# Designing an antibody Fv against RsfS

The target was the ribosomal silencing factor RsfS from Chlorobiaceae. Its site combined a strand surface (E86, W93, L95, H104), the nearby loop residues G87, D89 and S90, and a mostly helical stretch from D109 to L119.

Target sequence: MKSEHESNEAMVQEIEESELLAQRIAELALEKKCEVVKILDVRGLTSITDFFVIATADSERKAKASADHILDELRTEEGERPLHVEGLDSQHWILLDYVDVVVHLFLPDERRFYDLESLWSDAPTTLVG

Starting Fv: VH: EVQLVESGGGLVQPGGSLRLSCAASEFTVSSYEMSWVRQAPGKGLEWVSVIPYRDITYYADSVKGRFTISRDSSKNTLYLQMNSLRAEDTAVYYCARAESFLIFAYWGQGTLVTVSS VL: DIQMTQPPSPLFASVGDRVTITCRASQSISNNLAWYQQKPGKAPKLLIYKASTLQSGVPSRFSGSGSETEFTLTISSLQPDDFATYYCQQYYDRSTTFGQGTKVEIK

Predicted structure:
Amino acid sequence: MKSEHESNEAMVQEIEESELLAQRIAELALEKKCEVVKILDVRGLTSITDFFVIATADSERKAKASADHILDELRTEEGERPLHVEGLDSQHWILLDYVDVVVHLFLPDERRFYDLESLWSDAPTTLVG
Amino acid sequence: EVQLVESGGGLVQPGGSLRLSCAASEFTVSSYEMSWVRQAPGKGLEWVSVIPYRDITYYADSVKGRFTISRDSSKNTLYLQMNSLRAEDTAVYYCARAESFLIFAYWGQGTLVTVSS
Amino acid sequence: DIQMTQPPSPLFASVGDRVTITCRASQSISNNLAWYQQKPGKAPKLLIYKASTLQSGVPSRFSGSGSETEFTLTISSLQPDDFATYYCQQYYDRSTTFGQGTKVEIK
Repeated sequence: MKSEHESNEAMVQEIEESELLAQRIAELALEKKCEVVKILDVRGLTSITDFFVIATADSERKAKASADHILDELRTEEGERPLHVEGLDSQHWILLDYVDVVVHLFLPDERRFYDLESLWSDAPTTLVG
Repeated sequence: EVQLVESGGGLVQPGGSLRLSCAASEFTVSSYEMSWVRQAPGKGLEWVSVIPYRDITYYADSVKGRFTISRDSSKNTLYLQMNSLRAEDTAVYYCARAESFLIFAYWGQGTLVTVSS
Repeated sequence: DIQMTQPPSPLFASVGDRVTITCRASQSISNNLAWYQQKPGKAPKLLIYKASTLQSGVPSRFSGSGSETEFTLTISSLQPDDFATYYCQQYYDRSTTFGQGTKVEIK
């Protein structure tokens, strides 16, 4: 204890890999003109994932294009593949499960209706754009 | 034809627990938004809970923290675990499948839960 | 929560009557309204969704109209099979609510 107290206590908090992934996904959604892109930090609130990224696509075509963009760029840039993907055929609510980050792309009516943000109202939330 | 069959209702004392089941045929429960809706004797309809995706669940305020909706894809069955039951939970409980946005096109025939000392 | 109000029950009618049942929402719900029919001892049956879209298999004597806060279910010529309780439902948000029901009874 005393030796730990006197050793290099100047620890700098680094951004975790999962937080960097969440930020990159939010950026990719914005590149495809998704709206109200939010990152919810659920670390300490659930063991399911570290972060949710929630975004609105104003059309089915934009939702599909945004999902494809995220999938393609993460595969080529990071070598990341999702564990699970849901909603690609309906395109009204698309879920991309990257284990440490879960992405939710909604059409406006679905985002309003399901209101996932209220389920996690205690989560620190960042509006990215 | 789509069918939903509820079971597990019965008489239970206040504070008790009960698990309802809803067996589905002609569709896969995990592919649809599944809901529980209840009706107290002589009263109207009250939405209870919905499971639209995997671990995402929603509850009416009156049951939040006491009831848990779940499903088992291997048995094609929807469940409602009811804990800390109260007299006001007495109702016929319906299993329902929504097309979208909680538009309930398919209903089971219901199972009666009576909470009484 | 969005309150759904239906006028006093029962509504007395005779076979052949034009029957109108109203439903008022406490706030605008656009066209996110459904109508259900329920007979004693039976599950509800979906009649209409999106305020005016007739569910498959429902007789054409049933129709719906309205938007925003005021909605109407109309039965153009009441049949014996139509004596039942009718519920409106808003699905504007995930805290969906039903009206208290309007029972249509024989005069």

Antibody residues are marked HC (heavy chain) or LC (light chain) and numbered sequentially along each chain; unmarked residues belong to the target. All structures were modelled, and every effect on binding reflects how a prediction rated the interface, not a measurement. Each round mutated the working design, the best so far, and was compared with it.

## Round 1: HC I56Q

HC I56, in CDR-H2, rested against W93 and L116. With glutamine there, the design scored below the starting Fv. The model could not place the variant reliably, but a polar amide probably suited this hydrophobic patch poorly.

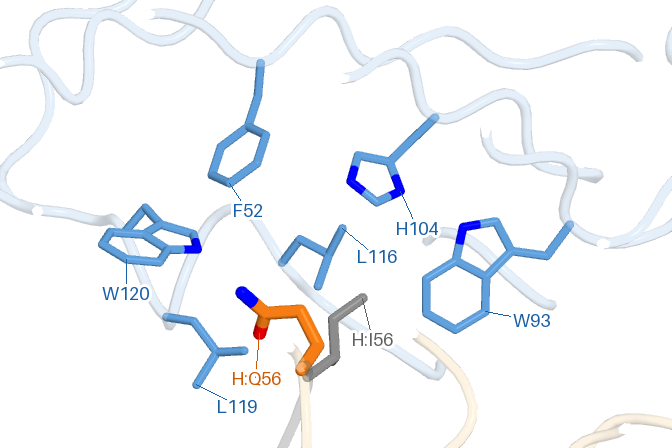
HC I56Q near W93, L116 and L119, with the old side chain gray, the new one orange and target residues blue. In every panel, a dashed line is a polar contact in that particular model; the description keeps to bonds found in a majority of the models.

## Round 2: LC Y92F+R94G

In CDR-L3, LC Y92 lay against R112 and hydrogen-bonded to it through its backbone. LC R94 touched and hydrogen-bonded to F113 and Y114, and also bonded to S118. The pair was a predicted loss. No dependable pose emerged; removing the well-connected arginine was a plausible cause, though it was not tested alone.

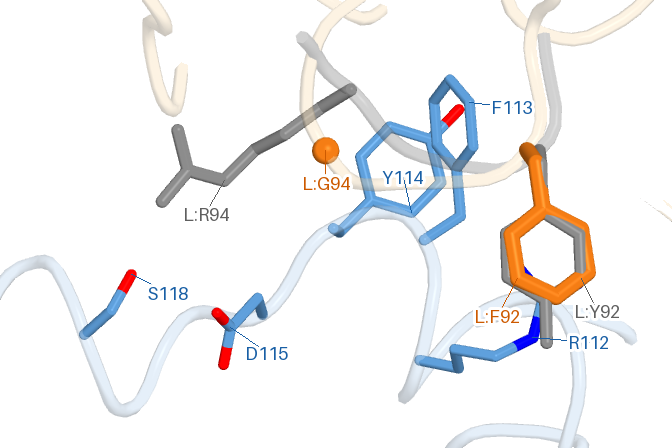
LC Y92F+R94G laid onto the earlier pose, beside R112, F113, Y114 and S118.

## Round 3: HC R54F+F101M

HC R54 touched H84 and formed salt bridges with E86 and D97, while HC F101, in CDR-H3, lay across D109, E110 and F113. This variant came out ahead in the prediction and became the working design. HC F54 settled against I48, L95 and V102, and HC M101 kept the old contacts while adding a backbone hydrogen bond to Y114. Burying a ring may have been worth more than the salt bridges, although this round could not separate the mutations.

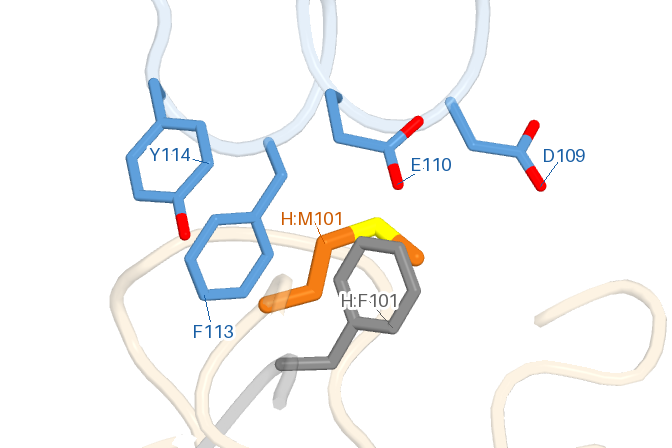
HC F101M with D109, E110, F113 and Y114.

## Round 4: LC Y91D+D93E

LC Y91 and LC D93 both only grazed F113. The variant ranked lower and was dropped. Neither new side chain gained a firm contact, though LC K50 formed a salt bridge with D109. Extra negative charge may have been unwelcome near an already acidic site.

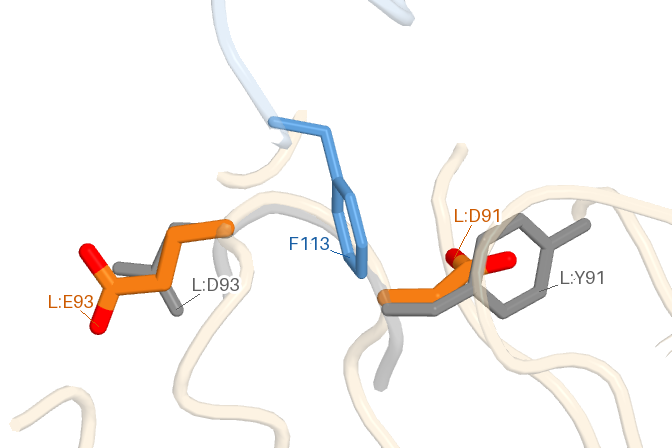
LC Y91D+D93E next to F113.

## Round 5: HC M101K

HC M101 spanned D109, E110 and F113, with its backbone bonded to Y114. Lysine was predicted to destabilize the complex. It formed a salt bridge with D109 and kept the other contacts, but HC S100 lost its hydrogen bond to E110 and HC Y53 left G87. The ion pair perhaps did not repay the cost of partly burying a charge.

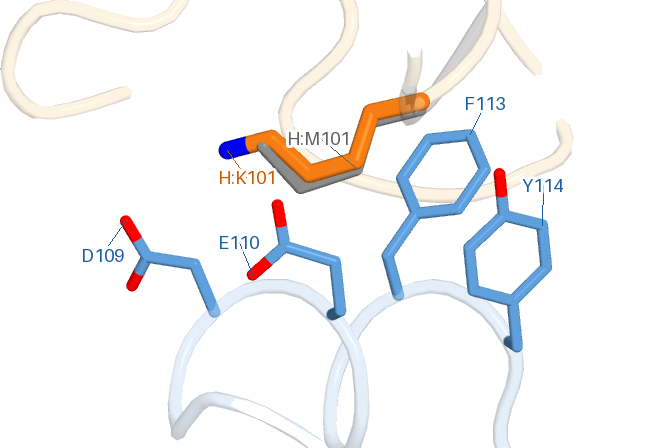
HC M101K among D109, E110, F113 and Y114.

## Round 6: HC E33D+Y58Q

HC E33, in CDR-H1, touched and hydrogen-bonded to Y114. HC Y58 bonded to the Y114 backbone and leaned on Y114 and L119. The variant scored about level, so the working design stayed. HC D33 preserved the hydrogen bond, whereas HC Q58 made no lasting contact. New contacts elsewhere, including HC I56 with L119 and LC N32 with D109, may have compensated.

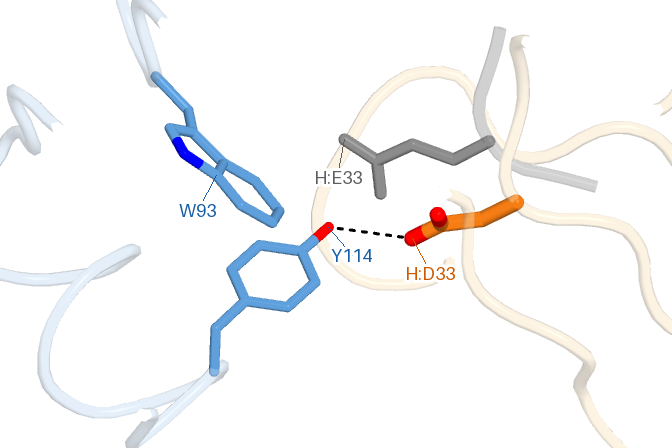
HC E33D beside W93 and Y114.

## Round 7: HC M101F

This mutation restored phenylalanine where HC M101 contacted D109, E110, F113 and Y114. The ranking hardly moved, and methionine was kept. The ring covered D109, E110 and F113 without the backbone bond to Y114. Since the two residues were about equivalent, HC R54F probably supplied the predicted gain in round 3.

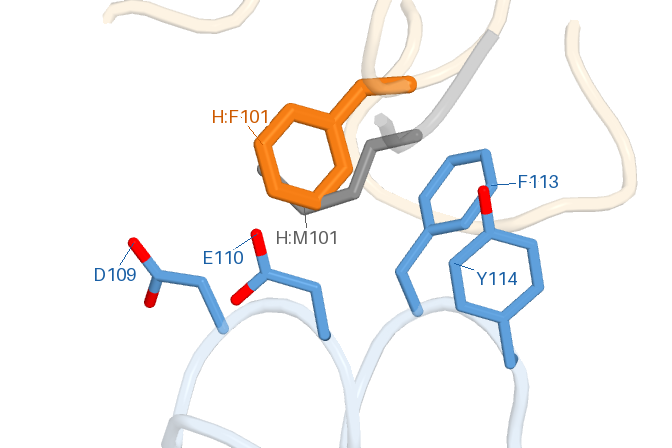
HC M101F against D109, E110, F113 and Y114.

## Round 8: HC Y58F+M101G

HC Y58 touched Y114 and L119 and bonded to the Y114 backbone; HC M101 covered D109, E110 and F113. The pair came out behind in the prediction. HC F58 kept the ring contacts without the hydrogen bond, and HC G101 merely brushed E110. Because round 6 had tolerated losing the tyrosine, the missing side chain at HC 101 was the likelier cause.

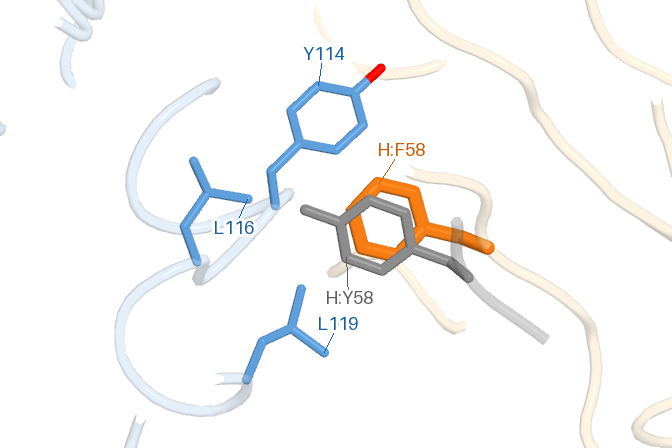
HC Y58F near Y114, L116 and L119.

## Round 9: HC S31I+P52R

HC S31 was only loosely in touch with E86, and HC P52 sat against W93. Together the mutations scored below the working design. HC I31 reached E86 and HC R52 lay on Y114 instead of W93, while HC Y58 lost its hold on Y114. The long arginine may have crowded a space suited to proline.

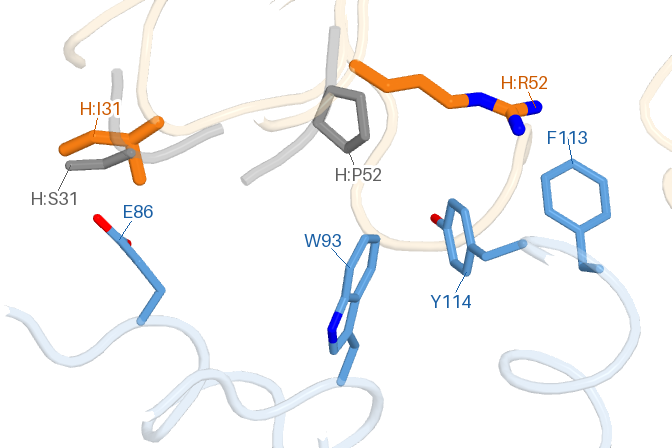
HC S31I+P52R with E86, W93, F113 and Y114.

## Round 10: HC S31I+I56T

HC S31 skimmed E86, and HC I56 touched L116. The result was a predicted loss. HC I31 again met E86, HC T56 shifted to L119, and HC P52 came away from W93. A more polar residue at HC 56 may have hurt, as in round 1, but HC S31I was shared with round 9 and could also have been responsible.

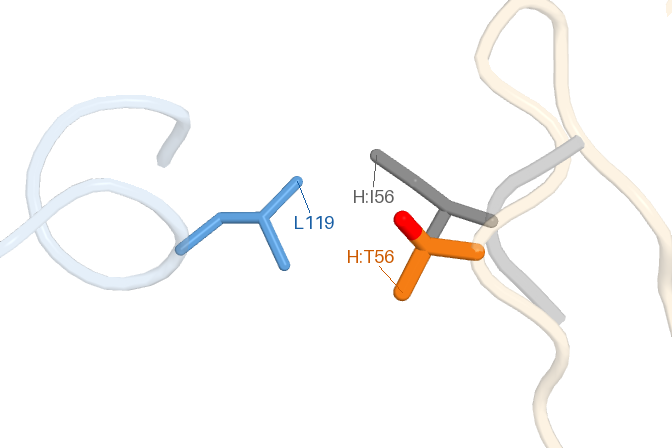
HC I56T beside L119, with the old binder laid onto the new pose.

## Round 11: LC Y92H+R94G

LC Y92 held R112, while LC R94 lay on F113, bonded to its backbone and formed a salt bridge with D115. The variant ranked lower. LC H92 made only glancing contact with F113, and LC G94 kept just the backbone bond. A new salt bridge from LC D93 to R112 apparently could not replace what the two large side chains had provided.

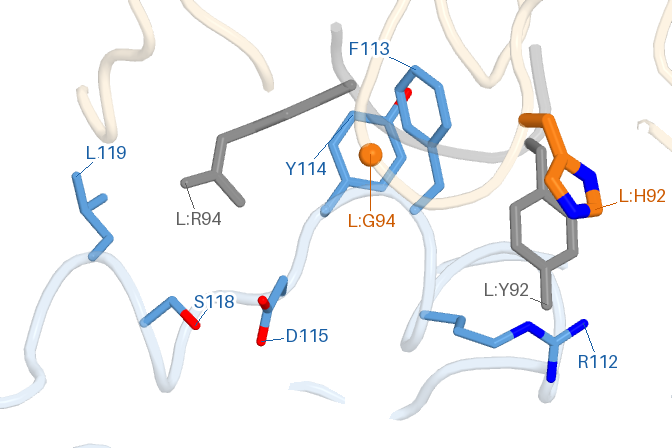
LC Y92H+R94G along R112, F113, Y114 and D115.

## Round 12: HC M101L + LC Y92K

HC M101 covered D109, E110 and F113, and LC Y92 rested on R112. This combination scored far below the working design. The model found no trustworthy placement for it. Lysine may have been repelled by R112, or branched leucine may have fitted badly; neither was tested alone.

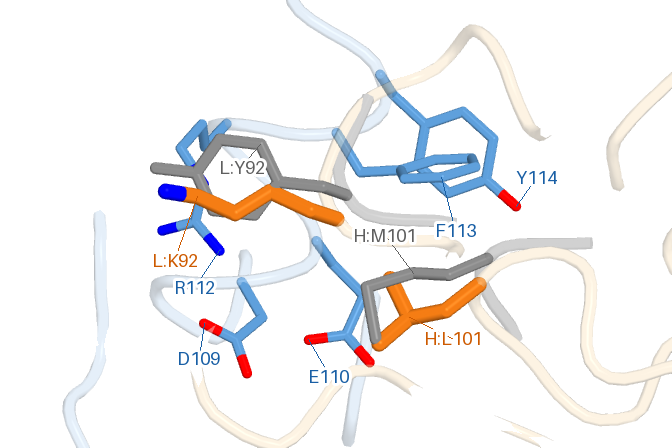
HC M101L and LC Y92K near D109, E110, R112 and F113.

## Round 13: HC L102S

HC L102, in CDR-H3, touched only F113. Serine was predicted to stabilize the complex and was carried forward. It still touched F113, while HC F54 gained H104 and HC I56 gained L119. The smaller side chain may have let the Fv seat more closely, though those same gains had brought no net benefit in round 6.

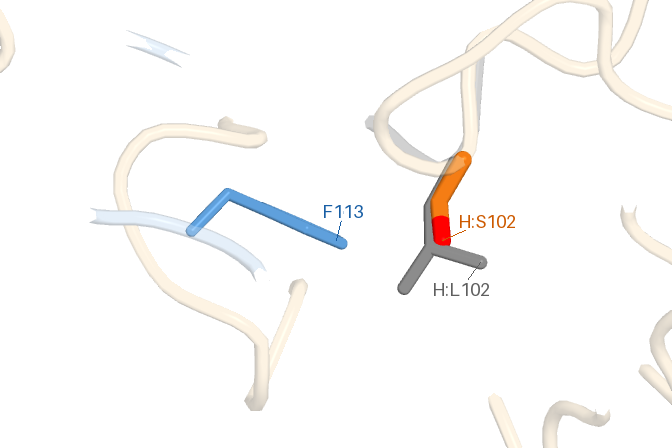
HC L102S next to F113.

## Round 14: HC M101I

HC M101 still lay over D109, E110 and F113, its backbone bonded to Y114. Isoleucine came out behind in the prediction. It touched all four residues but lacked the hydrogen bond, and HC E33 no longer lay against Y114. Phenylalanine had managed without that bond, so the β-branched shape was the more likely problem.

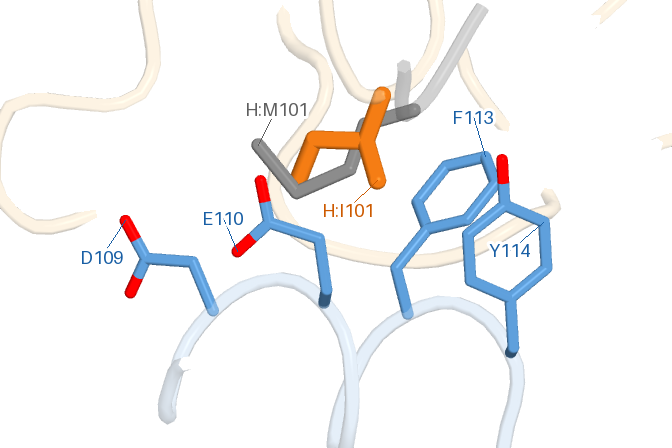
HC M101I with D109, E110, F113 and Y114.

## Round 15: HC E33I

HC E33 contacted Y114 and hydrogen-bonded to it. Replacing it gave a large predicted loss. The variant's pose was too uncertain to read, but the tolerance of aspartate in round 6 suggested that Y114 needed a hydrogen-bond partner here, which isoleucine could not be.

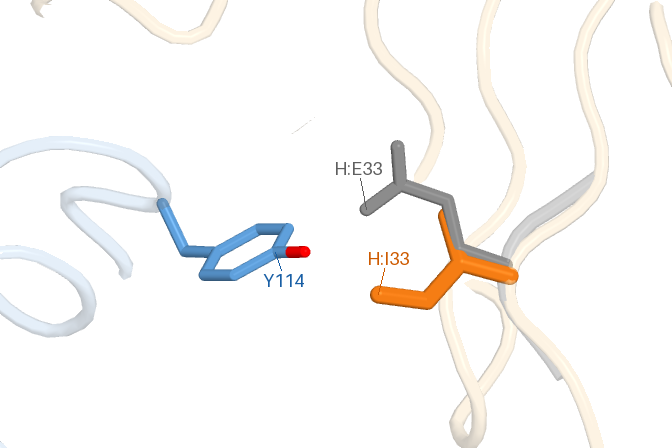
HC E33I laid onto the earlier pose, beside Y114.

## Round 16: HC S31D

In the working design, HC S31 now hydrogen-bonded to E86. Aspartate made no clear difference to the prediction and was not kept. It had no stable contact with the target, and HC F54 and HC I56 lost some of theirs. The serine's bond therefore seemed to contribute little.

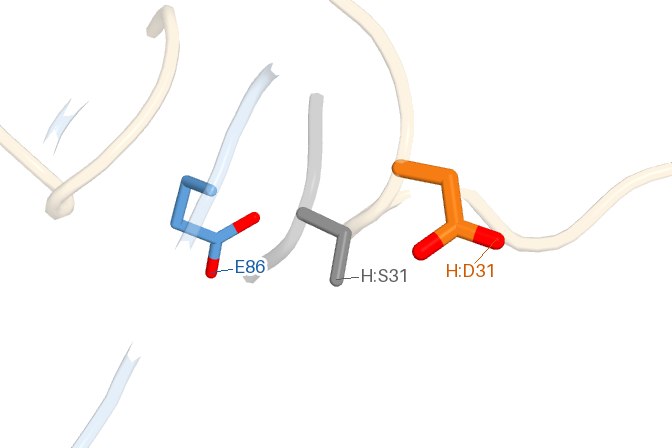
HC S31D near E86.

## Round 17: HC Y53K + LC D93H

HC Y53 lay against E86, G87, W93 and L95 and bonded to the W93 backbone, whereas LC D93 scarcely reached F113. The variant ranked higher and became the working design. HC K53 formed a salt bridge with D89, and LC H93 touched and hydrogen-bonded to D115. HC F54 also picked up E86, HC I56 regained W93, and LC Y91 closed onto F113. Both mutations plausibly suited the acidic surface better, but their shares were unknown.

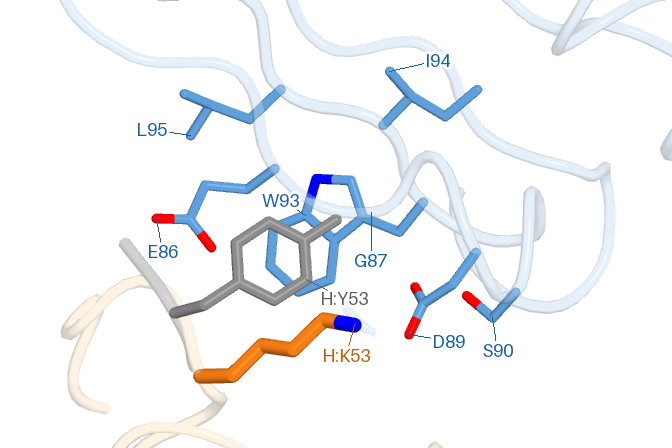
HC Y53K among E86, G87, D89, W93 and L95.

## The final design

The best design came from round 17 and carried HC Y53K+R54F+F101M+L102S and LC D93H. It ranked far above the starting Fv, with a moderately confident predicted interface.

Final Fv: VH: EVQLVESGGGLVQPGGSLRLSCAASEFTVSSYEMSWVRQAPGKGLEWVSVIPKFDITYYADSVKGRFTISRDSSKNTLYLQMNSLRAEDTAVYYCARAESMSIFAYWGQGTLVTVSS VL: DIQMTQPPSPLFASVGDRVTITCRASQSISNNLAWYQQKPGKAPKLLIYKASTLQSGVPSRFSGSGSETEFTLTISSLQPDDFATYYCQQYYHRSTTFGQGTKVEIK

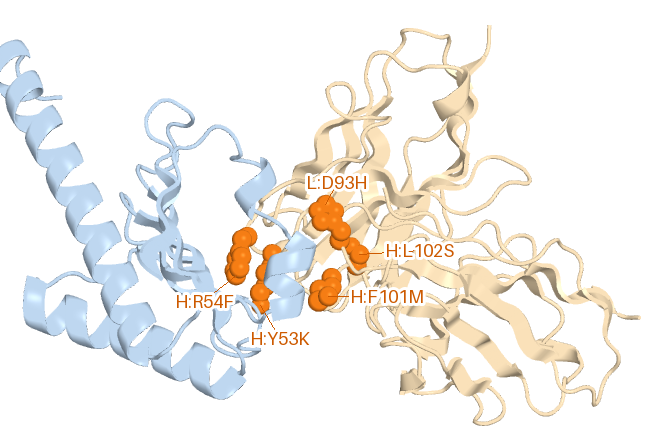
The whole final complex, with the target pale blue, the binder pale orange and side chains that differ from the start as orange spheres.

## What the predictions favored

On the strand surface around W93 and L95, and at nearby L116, the predictions favored nonpolar side chains: phenylalanine at HC 54, isoleucine at HC 56 and compact proline at HC 52. Variants with polar residues at HC 56 or arginine at HC 52 ranked lower.

Around F113 and Y114, they favored an acidic hydrogen-bond partner at HC 33, methionine or phenylalanine at HC 101, and serine over leucine at HC 102. Isoleucine at HC 33 and lysine or isoleucine at HC 101 were substitutions to avoid. HC Y58 appeared more dispensable despite its contacts.

In CDR-L3, LC Y92 and LC R94 gripped the stretch from R112 to L119, and every variant that altered them fell behind, though neither was changed alone. The acidic residues D89 and D115 were best matched by lysine at HC 53 and histidine at LC 93, tested together, while added negative charge in CDR-L3 was disfavored. A new salt bridge alone did not guarantee a predicted gain.